A nanobody against ribosomal protein uL29

The target was uL29, a protein of the large ribosomal subunit, from Chloroflexota.

Target sequence: MYSAELRAMSDDELGDKLEELKQDMLTMRLNYSIGELTDTSEFKKSRRTIARIETILRQRQLAAQVASEES

Starting nanobody: QVQLQESGGGLVQAGGSLRVSCAASGRTSSIRNMAWFRQAPGKEREFLAAMTFSGMTMYGDSVRGRFTISRDYAKNSVDLQLDGLRPEDTAVYYCAAIPKAGVPIIASTVDYWGQGTQVTVSS

Here is the predicted structure of the unmutated complex.
């Protein structure tokens, strides 16, 4: 689930996805800290997805701000 | 309440493959994390793999690269593909459900267990 799929989501869907990812990151960090997980590839993928969502939301916020100022 | 039903266990030769499936019923909307554990005789339950609510996957070191967790939307199940099986993989394989967010996926945080399915790997 990457950039094109994320850009197809609404702001509400992206917000929900962001919260889901943050909770899942906490679960993964906890499993890592107790030795039940040593593969960090999902951490990196999750951080990238979170950053992409935050960027998309920021871009949409800026675009809406510009449209409002022009009307 | 959530009920978990495992299937797909059996006898397989070393180097072989099996696919075990876990179907959930009941209040499945409250489930957040699904996981697979196994228990060999005289040993504690061992974490194998998990899929989080957002679809992230986690694997125990002993099975990383050999087992693959996935969701089968047609069967509404969470499956574990077991490849490169060894006699040491012989165990009862348990499906687990954890409805609570933000907790580790370990045996003590599991709220719902299936009955288990036997996987036996011959040498």

The site was mostly helical, running from the target's Lys17 to Thr49 and including a loop at Glu36 to Asp39. Numbering is sequential along each chain, not an antibody scheme. All structures and binding changes came from a computational model, not from measurement.

Trial 1. The binder was changed by N33S, M58K and I105L. Its CDR1 Asn33 had grazed the target's Asp24 and Thr27, CDR2 Met58 had rested on Met28, Asn31 and Leu37, and CDR3 Ile105 had contacted Thr27 and Asn31. What followed for predicted binding was severe impairment. No reliable pose emerged. A charge on that largely nonpolar patch may have been costly, but M58K was not tested alone.

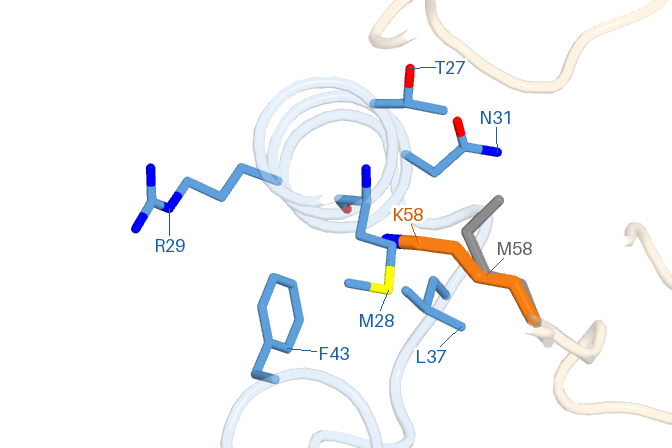
M58K overlaid on the earlier pose near target Met28, Asn31 and Leu37, with the old side chain gray, the new orange and the target blue. Each close-up shows one of several predicted models, with close polar atoms joined by dashes; some don't hold up in repeat predictions, and the text doesn't count them.

Trial 2. K100E reversed a CDR3 charge that had no steady target contact. Predicted binding afterwards was essentially unchanged. The glutamate found no partner either, probably explaining the indifference.

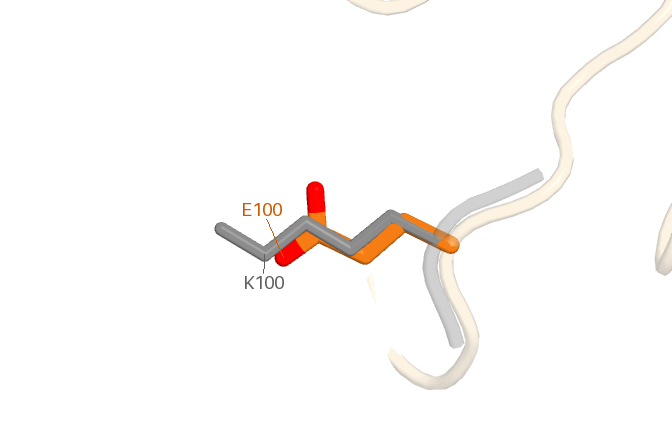
K100E, with no target residue close enough to draw.

Trial 3. S54N replaced a CDR2 serine that touched the target's Glu20 and hydrogen-bonded to Asp24 through backbone and side chain. According to the prediction, the variant bound no differently from the best design so far. Asparagine kept the Asp24 bonds, added bonds to Lys17 and the Glu20 backbone, and touched Leu21. Exposed hydrogen bonds may gain little because they replace bonds to water.

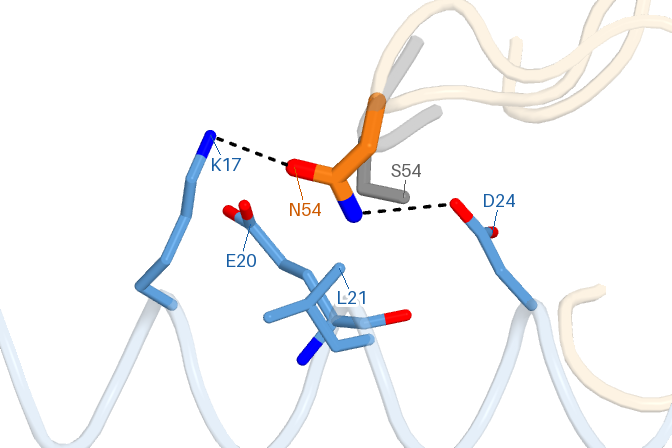
S54N with target Lys17, Glu20, Leu21 and Asp24.

Trial 4. T57K altered a CDR2 threonine at the fringe of the target's Glu42. Modelled binding was on par with that of the best design so far. Lysine also only brushed Glu42, forming no salt bridge despite the opposite charge.

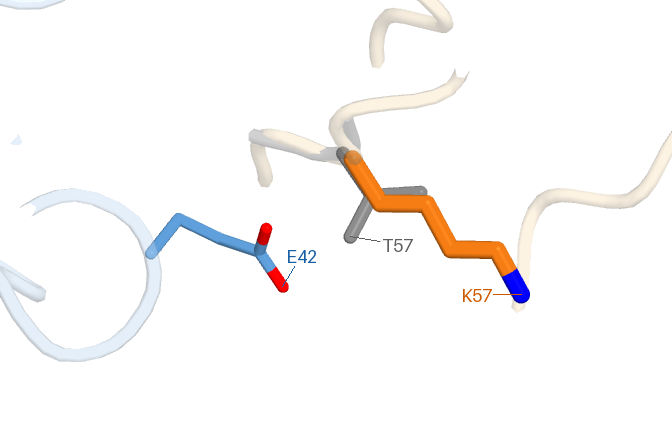
T57K with target Glu42.

Trial 5. T52G, S54P and A101K came together. The binder's Thr52 and Ser54 had hydrogen-bonded to the target's Asp24, and Ala101 had lain against Gln23. The combination worsened predicted binding, and the model could not place the variant confidently. Glycine has no hydroxyl, and proline neither hydroxyl nor backbone NH, so Asp24 plausibly lost its partners, though the lysine may also have mattered.

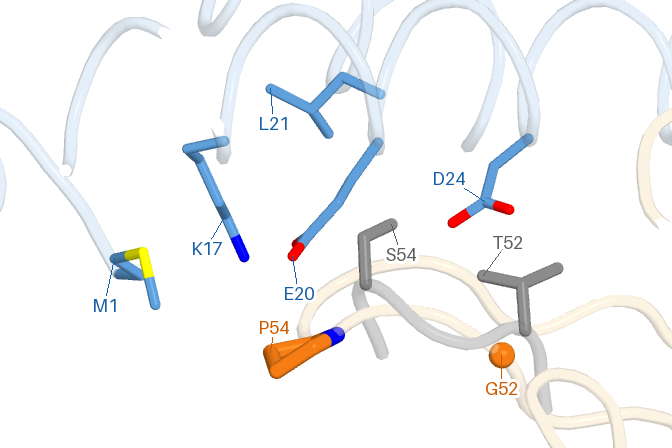
S54P and T52G overlaid on the earlier pose near target Glu20, Leu21 and Asp24.

Trial 6. S54T added a methyl group to the serine that bonded to the target's Asp24. Carrying it, the binder was improved in predicted binding, and this became the best design so far. Threonine kept both Asp24 bonds while packing against Glu20, Leu21 and Asp24. It probably helped by adding nonpolar contact without giving up the hydroxyl.

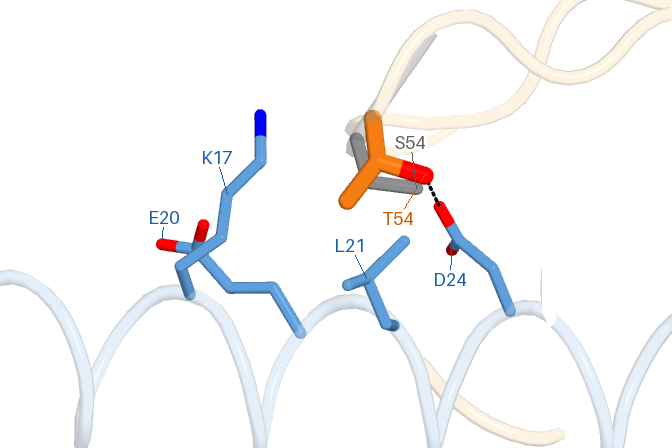
S54T with target Glu20, Leu21 and Asp24.

Trial 7. The binder was changed by P104K, at a CDR3 proline resting on the target's Leu30. The predicted result was impairment. Lysine reached Ile34 as well as Leu30, but the binder's Val103 backbone bond and Ile105 packing both moved from target Thr27 to Asn31. Proline's rigid ring may have held the loop in register.

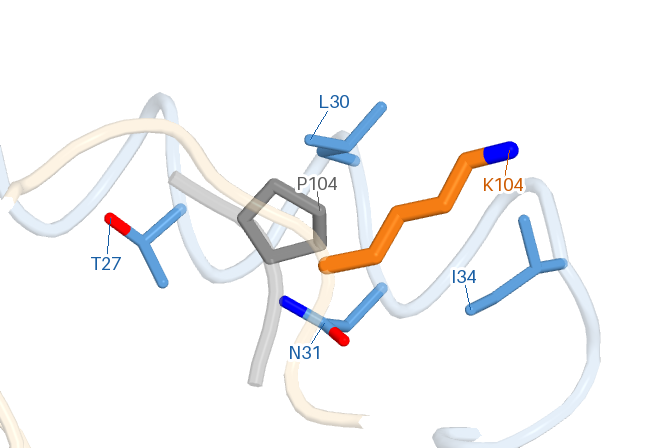
P104K with target Thr27, Leu30, Asn31 and Ile34.

Trial 8. M56L replaced a CDR2 methionine lying against the target's Leu21, Asp24, Met28 and Ser46. Computed binding afterwards was about the same. Leucine retained only Met28, suggesting that methionine's other contacts had contributed little.

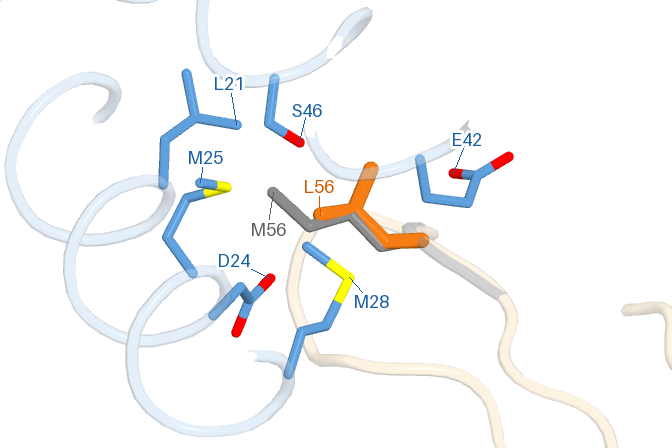
M56L with target Leu21, Asp24, Met28 and Ser46.

Trial 9. T52I removed a CDR2 hydroxyl that bonded to the target's Asp24. According to the prediction, the variant bound worse than the best design so far. Isoleucine packed against Asp24 and Met28 without that bond, and the binder's framework Arg64 lost a bond to target Thr38. The new packing apparently did not repay the losses.

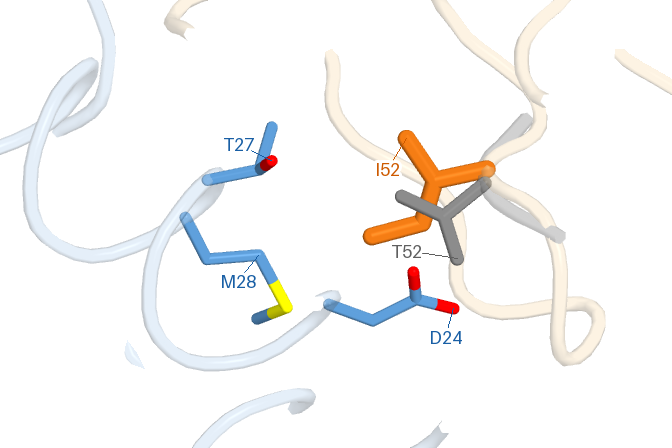
T52I with target Asp24, Thr27 and Met28.

Trial 10. F53L exchanged a CDR2 ring that leaned on the target's Glu20. Predicted binding matched that of the best design so far. Leucine kept the contact, so the ring seemed dispensable. Elsewhere, the binder's Arg32 gained a salt bridge to target Asp24, while its Arg64 lost the Thr38 bond.

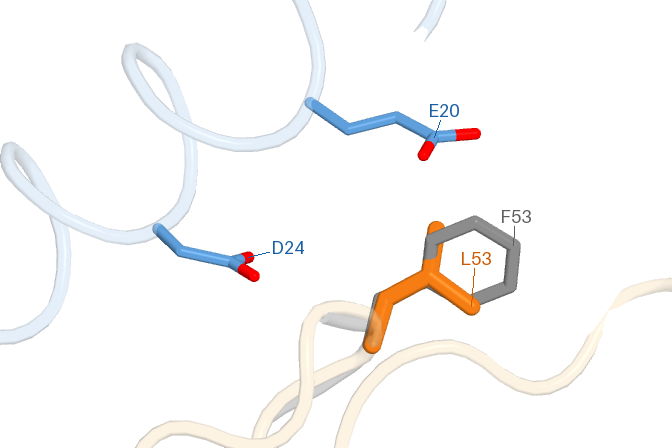
F53L with target Glu20 and Asp24.

Trial 11. V103L enlarged a CDR3 residue whose backbone hydrogen-bonded to the target's Thr27. This left modelled binding alone. The bond persisted, as suits a contact that does not use the side chain.

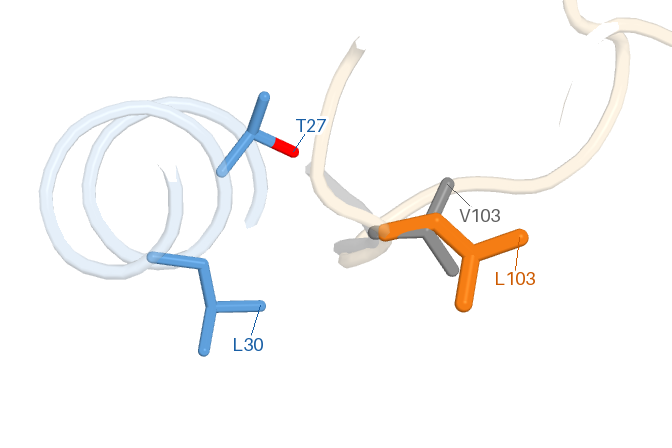
V103L with target Thr27 and Leu30.

Trial 12. T54S, M58Y and A107E were combined. The binder's Thr54 had gripped the target's Asp24, Met58 had covered Met28, Asn31 and Leu37, and Ala107 had no steady partner. Relative to the best design so far, the variant was impaired in predicted binding. Tyrosine kept methionine's partners, glutamate found none, and serine still bonded to Asp24 but no longer packed against it. Undoing trial 6 could account for the loss, although the others may have contributed.

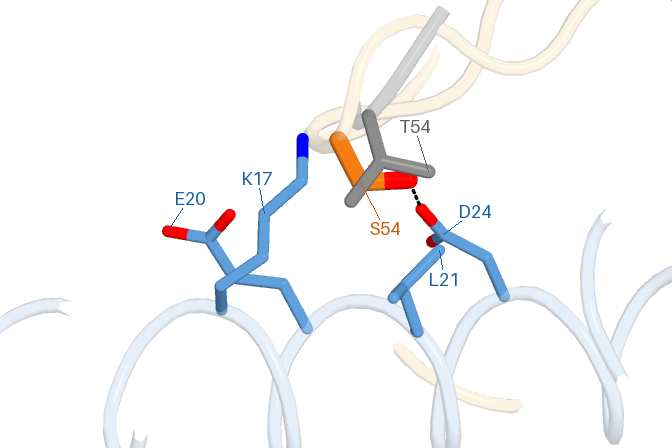
T54S with target Lys17, Glu20, Leu21 and Asp24.

Trial 13. The binder was changed by T54N, T57I and I106T. Its Thr54 had bonded to the target's Asp24, Thr57 by now bonded to Glu42, and Ile106 skimmed Ile34. What followed was weaker predicted binding. Asparagine bonded to Lys17 and Asp24 but lost the backbone bond and some packing, isoleucine lost the Glu42 bond, and Thr106 stayed peripheral. Either CDR2 substitution could have been responsible.

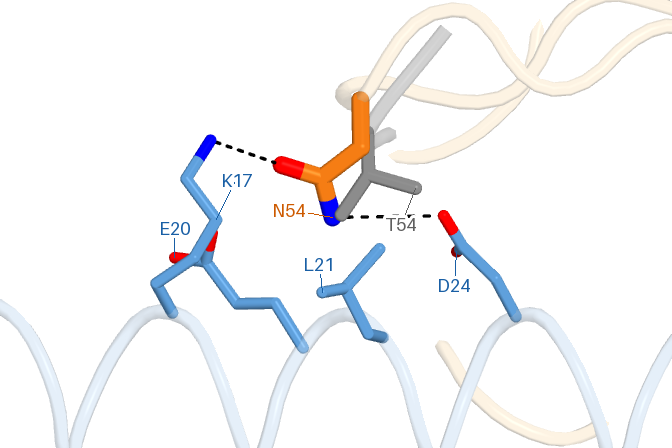
T54N with target Lys17, Glu20, Leu21 and Asp24.

Trial 14. T52L replaced the threonine that packed against and bonded to the target's Asp24. Predicted binding afterwards was improved, and the substitution was carried forward. Leucine contacted Asp24, Thr27 and Met28. Isoleucine had sacrificed the same hydroxyl and fared worse, so shape probably decided: leucine branches farther from the backbone and may have fitted this space better.

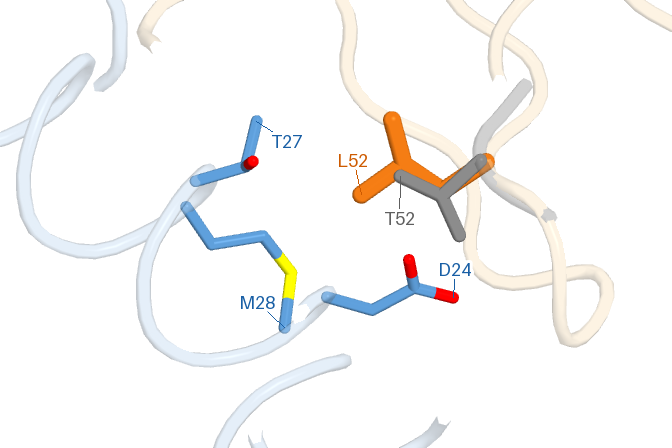
T52L with target Asp24, Thr27 and Met28.

Trial 15. P104W put a bulky aromatic in place of the proline on the target's Leu30. According to the prediction, the variant bound worse than the best design so far. Tryptophan added Ile34, and the binder's Val103 bond again slipped from target Thr27 to Asn31, though its Gly102 picked up Thr27. Two very different side chains had caused a similar shift, pointing to the loss of proline.

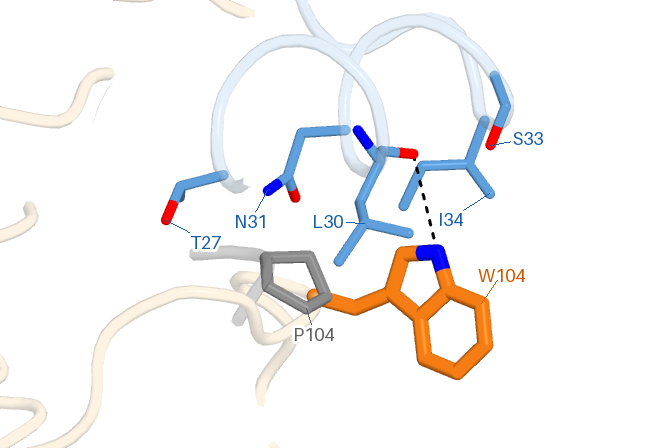
P104W with target Thr27, Leu30, Asn31 and Ile34.

Trial 16. Y59Q, G102W and V103A came together. The binder's Tyr59 had grazed the target's Glu36 and Leu37, Gly102 had skimmed the helix from Gln23 to Leu30, and Val103 had bonded to Thr27. Modelled binding was weaker than that of the best design so far. Glutamine stayed peripheral and tryptophan settled on Gln23 and Leu26, but Ala103 lacked the Thr27 bond. CDR3 may have been displaced, though no single cause was isolated.

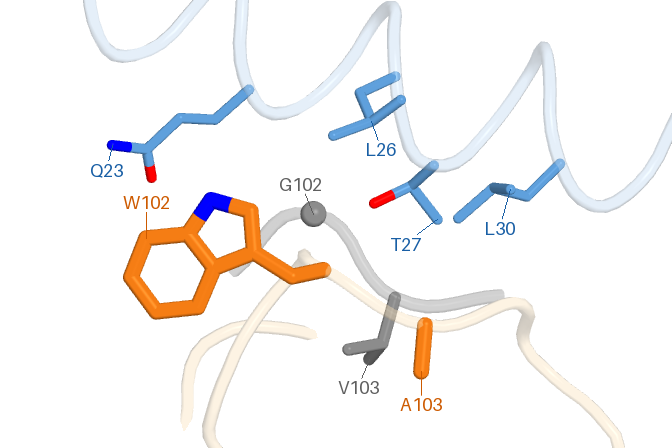
G102W and V103A with target Gln23, Leu26, Thr27 and Leu30.

Trial 17. M56Y, Y59V and V103Q were combined. The binder's Met56 had touched the target's Leu21, Asp24, Met28 and Ser46, Tyr59 had grazed Glu36 and Leu37, and Val103 had bonded to Thr27. The combination improved predicted binding and became the best design so far. Tyr56 lay against Leu21, Lys45 and Ser46 and hydrogen-bonded to Thr49, Val59 stayed peripheral, and Gln103 kept the backbone bond. The binder's Thr57 gained bonds to target Glu42, and its Asp61 one to the Glu36 backbone, while its Leu52 left Thr27. Tyrosine's reach is an attractive explanation, but the credit belongs to the set.

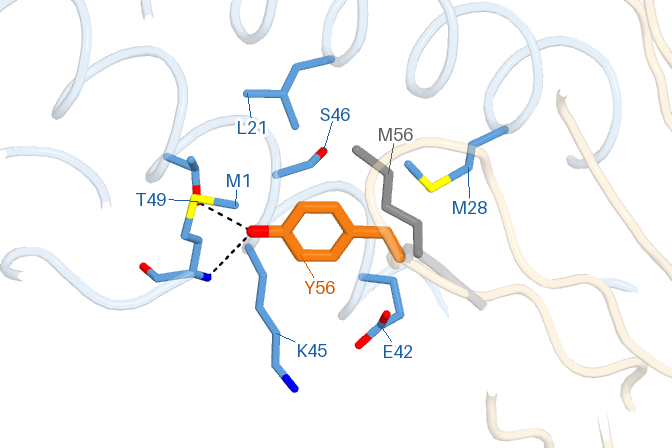
M56Y with target Leu21, Lys45, Ser46 and Thr49.

Trial 18. T57D replaced the threonine now bonded to the target's Glu42 through backbone and side chain. Carrying it, the binder was impaired in predicted binding. Only the backbone bond survived, and aspartate's negative charge sat close to Glu42, probably repelling it.

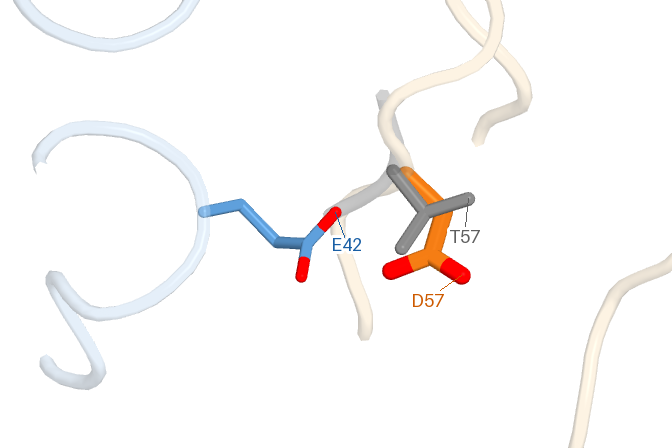
T57D with target Glu42.

Trial 19. The binder was changed by I105V, shortening a residue that packed against the target's Thr27 and backbone-bonded to Asn31. No net effect on binding was predicted. Valine lost the packing but kept the bond, suggesting that the packing mattered little.

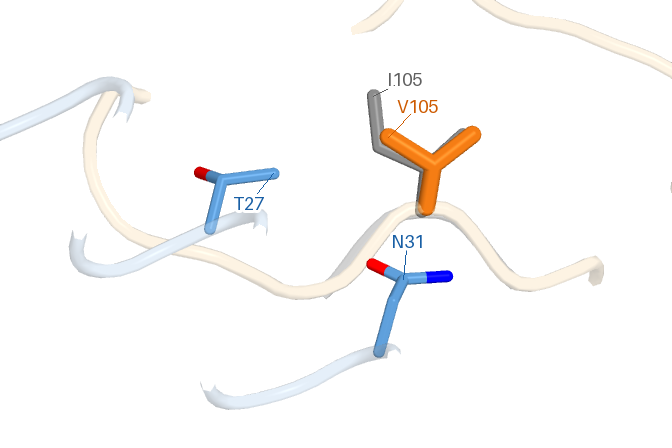
I105V with target Thr27 and Asn31.

The overall best design came from trial 17. It carried T52L, S54T, M56Y, Y59V and V103Q, had a confidently modelled interface, and was predicted to bind far better than the start.

Final nanobody: QVQLQESGGGLVQAGGSLRVSCAASGRTSSIRNMAWFRQAPGKEREFLAAMLFTGYTMVGDSVRGRFTISRDYAKNSVDLQLDGLRPEDTAVYYCAAIPKAGQPIIASTVDYWGQGTQVTVSS

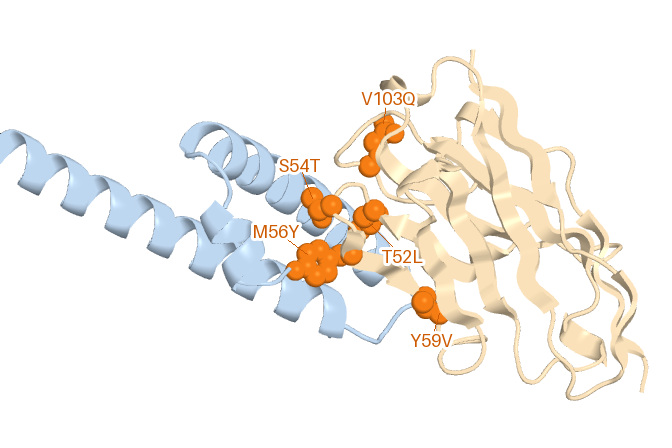
The final complex, target pale blue and binder pale orange, with side chains that differ from the start as orange spheres.

The predictions favored a CDR2 fitted around the target's Asp24. They preferred leucine at binder position 52, reaching Met28, and threonine at 54, offering both a hydroxyl and a methyl. Tyrosine at 56, reaching Thr49, was supported only in combination. Thr57 suited the target's Glu42, Met58 covered Met28 and Leu37, and framework Asp61 held the Glu36 to Thr38 loop, although it was never varied.

In CDR3, the predictions favored proline at 104 against the target's Leu30, with backbone bonds from binder positions 103 and 105 to Thr27 and Asn31. Positions 53, 103 and 105 tolerated conservative substitutions, and 100 a charge reversal. The predictions argued against isoleucine at 52, an acid at 57, replacing Pro104 with a large side chain, and assuming that more contacts mean a better design.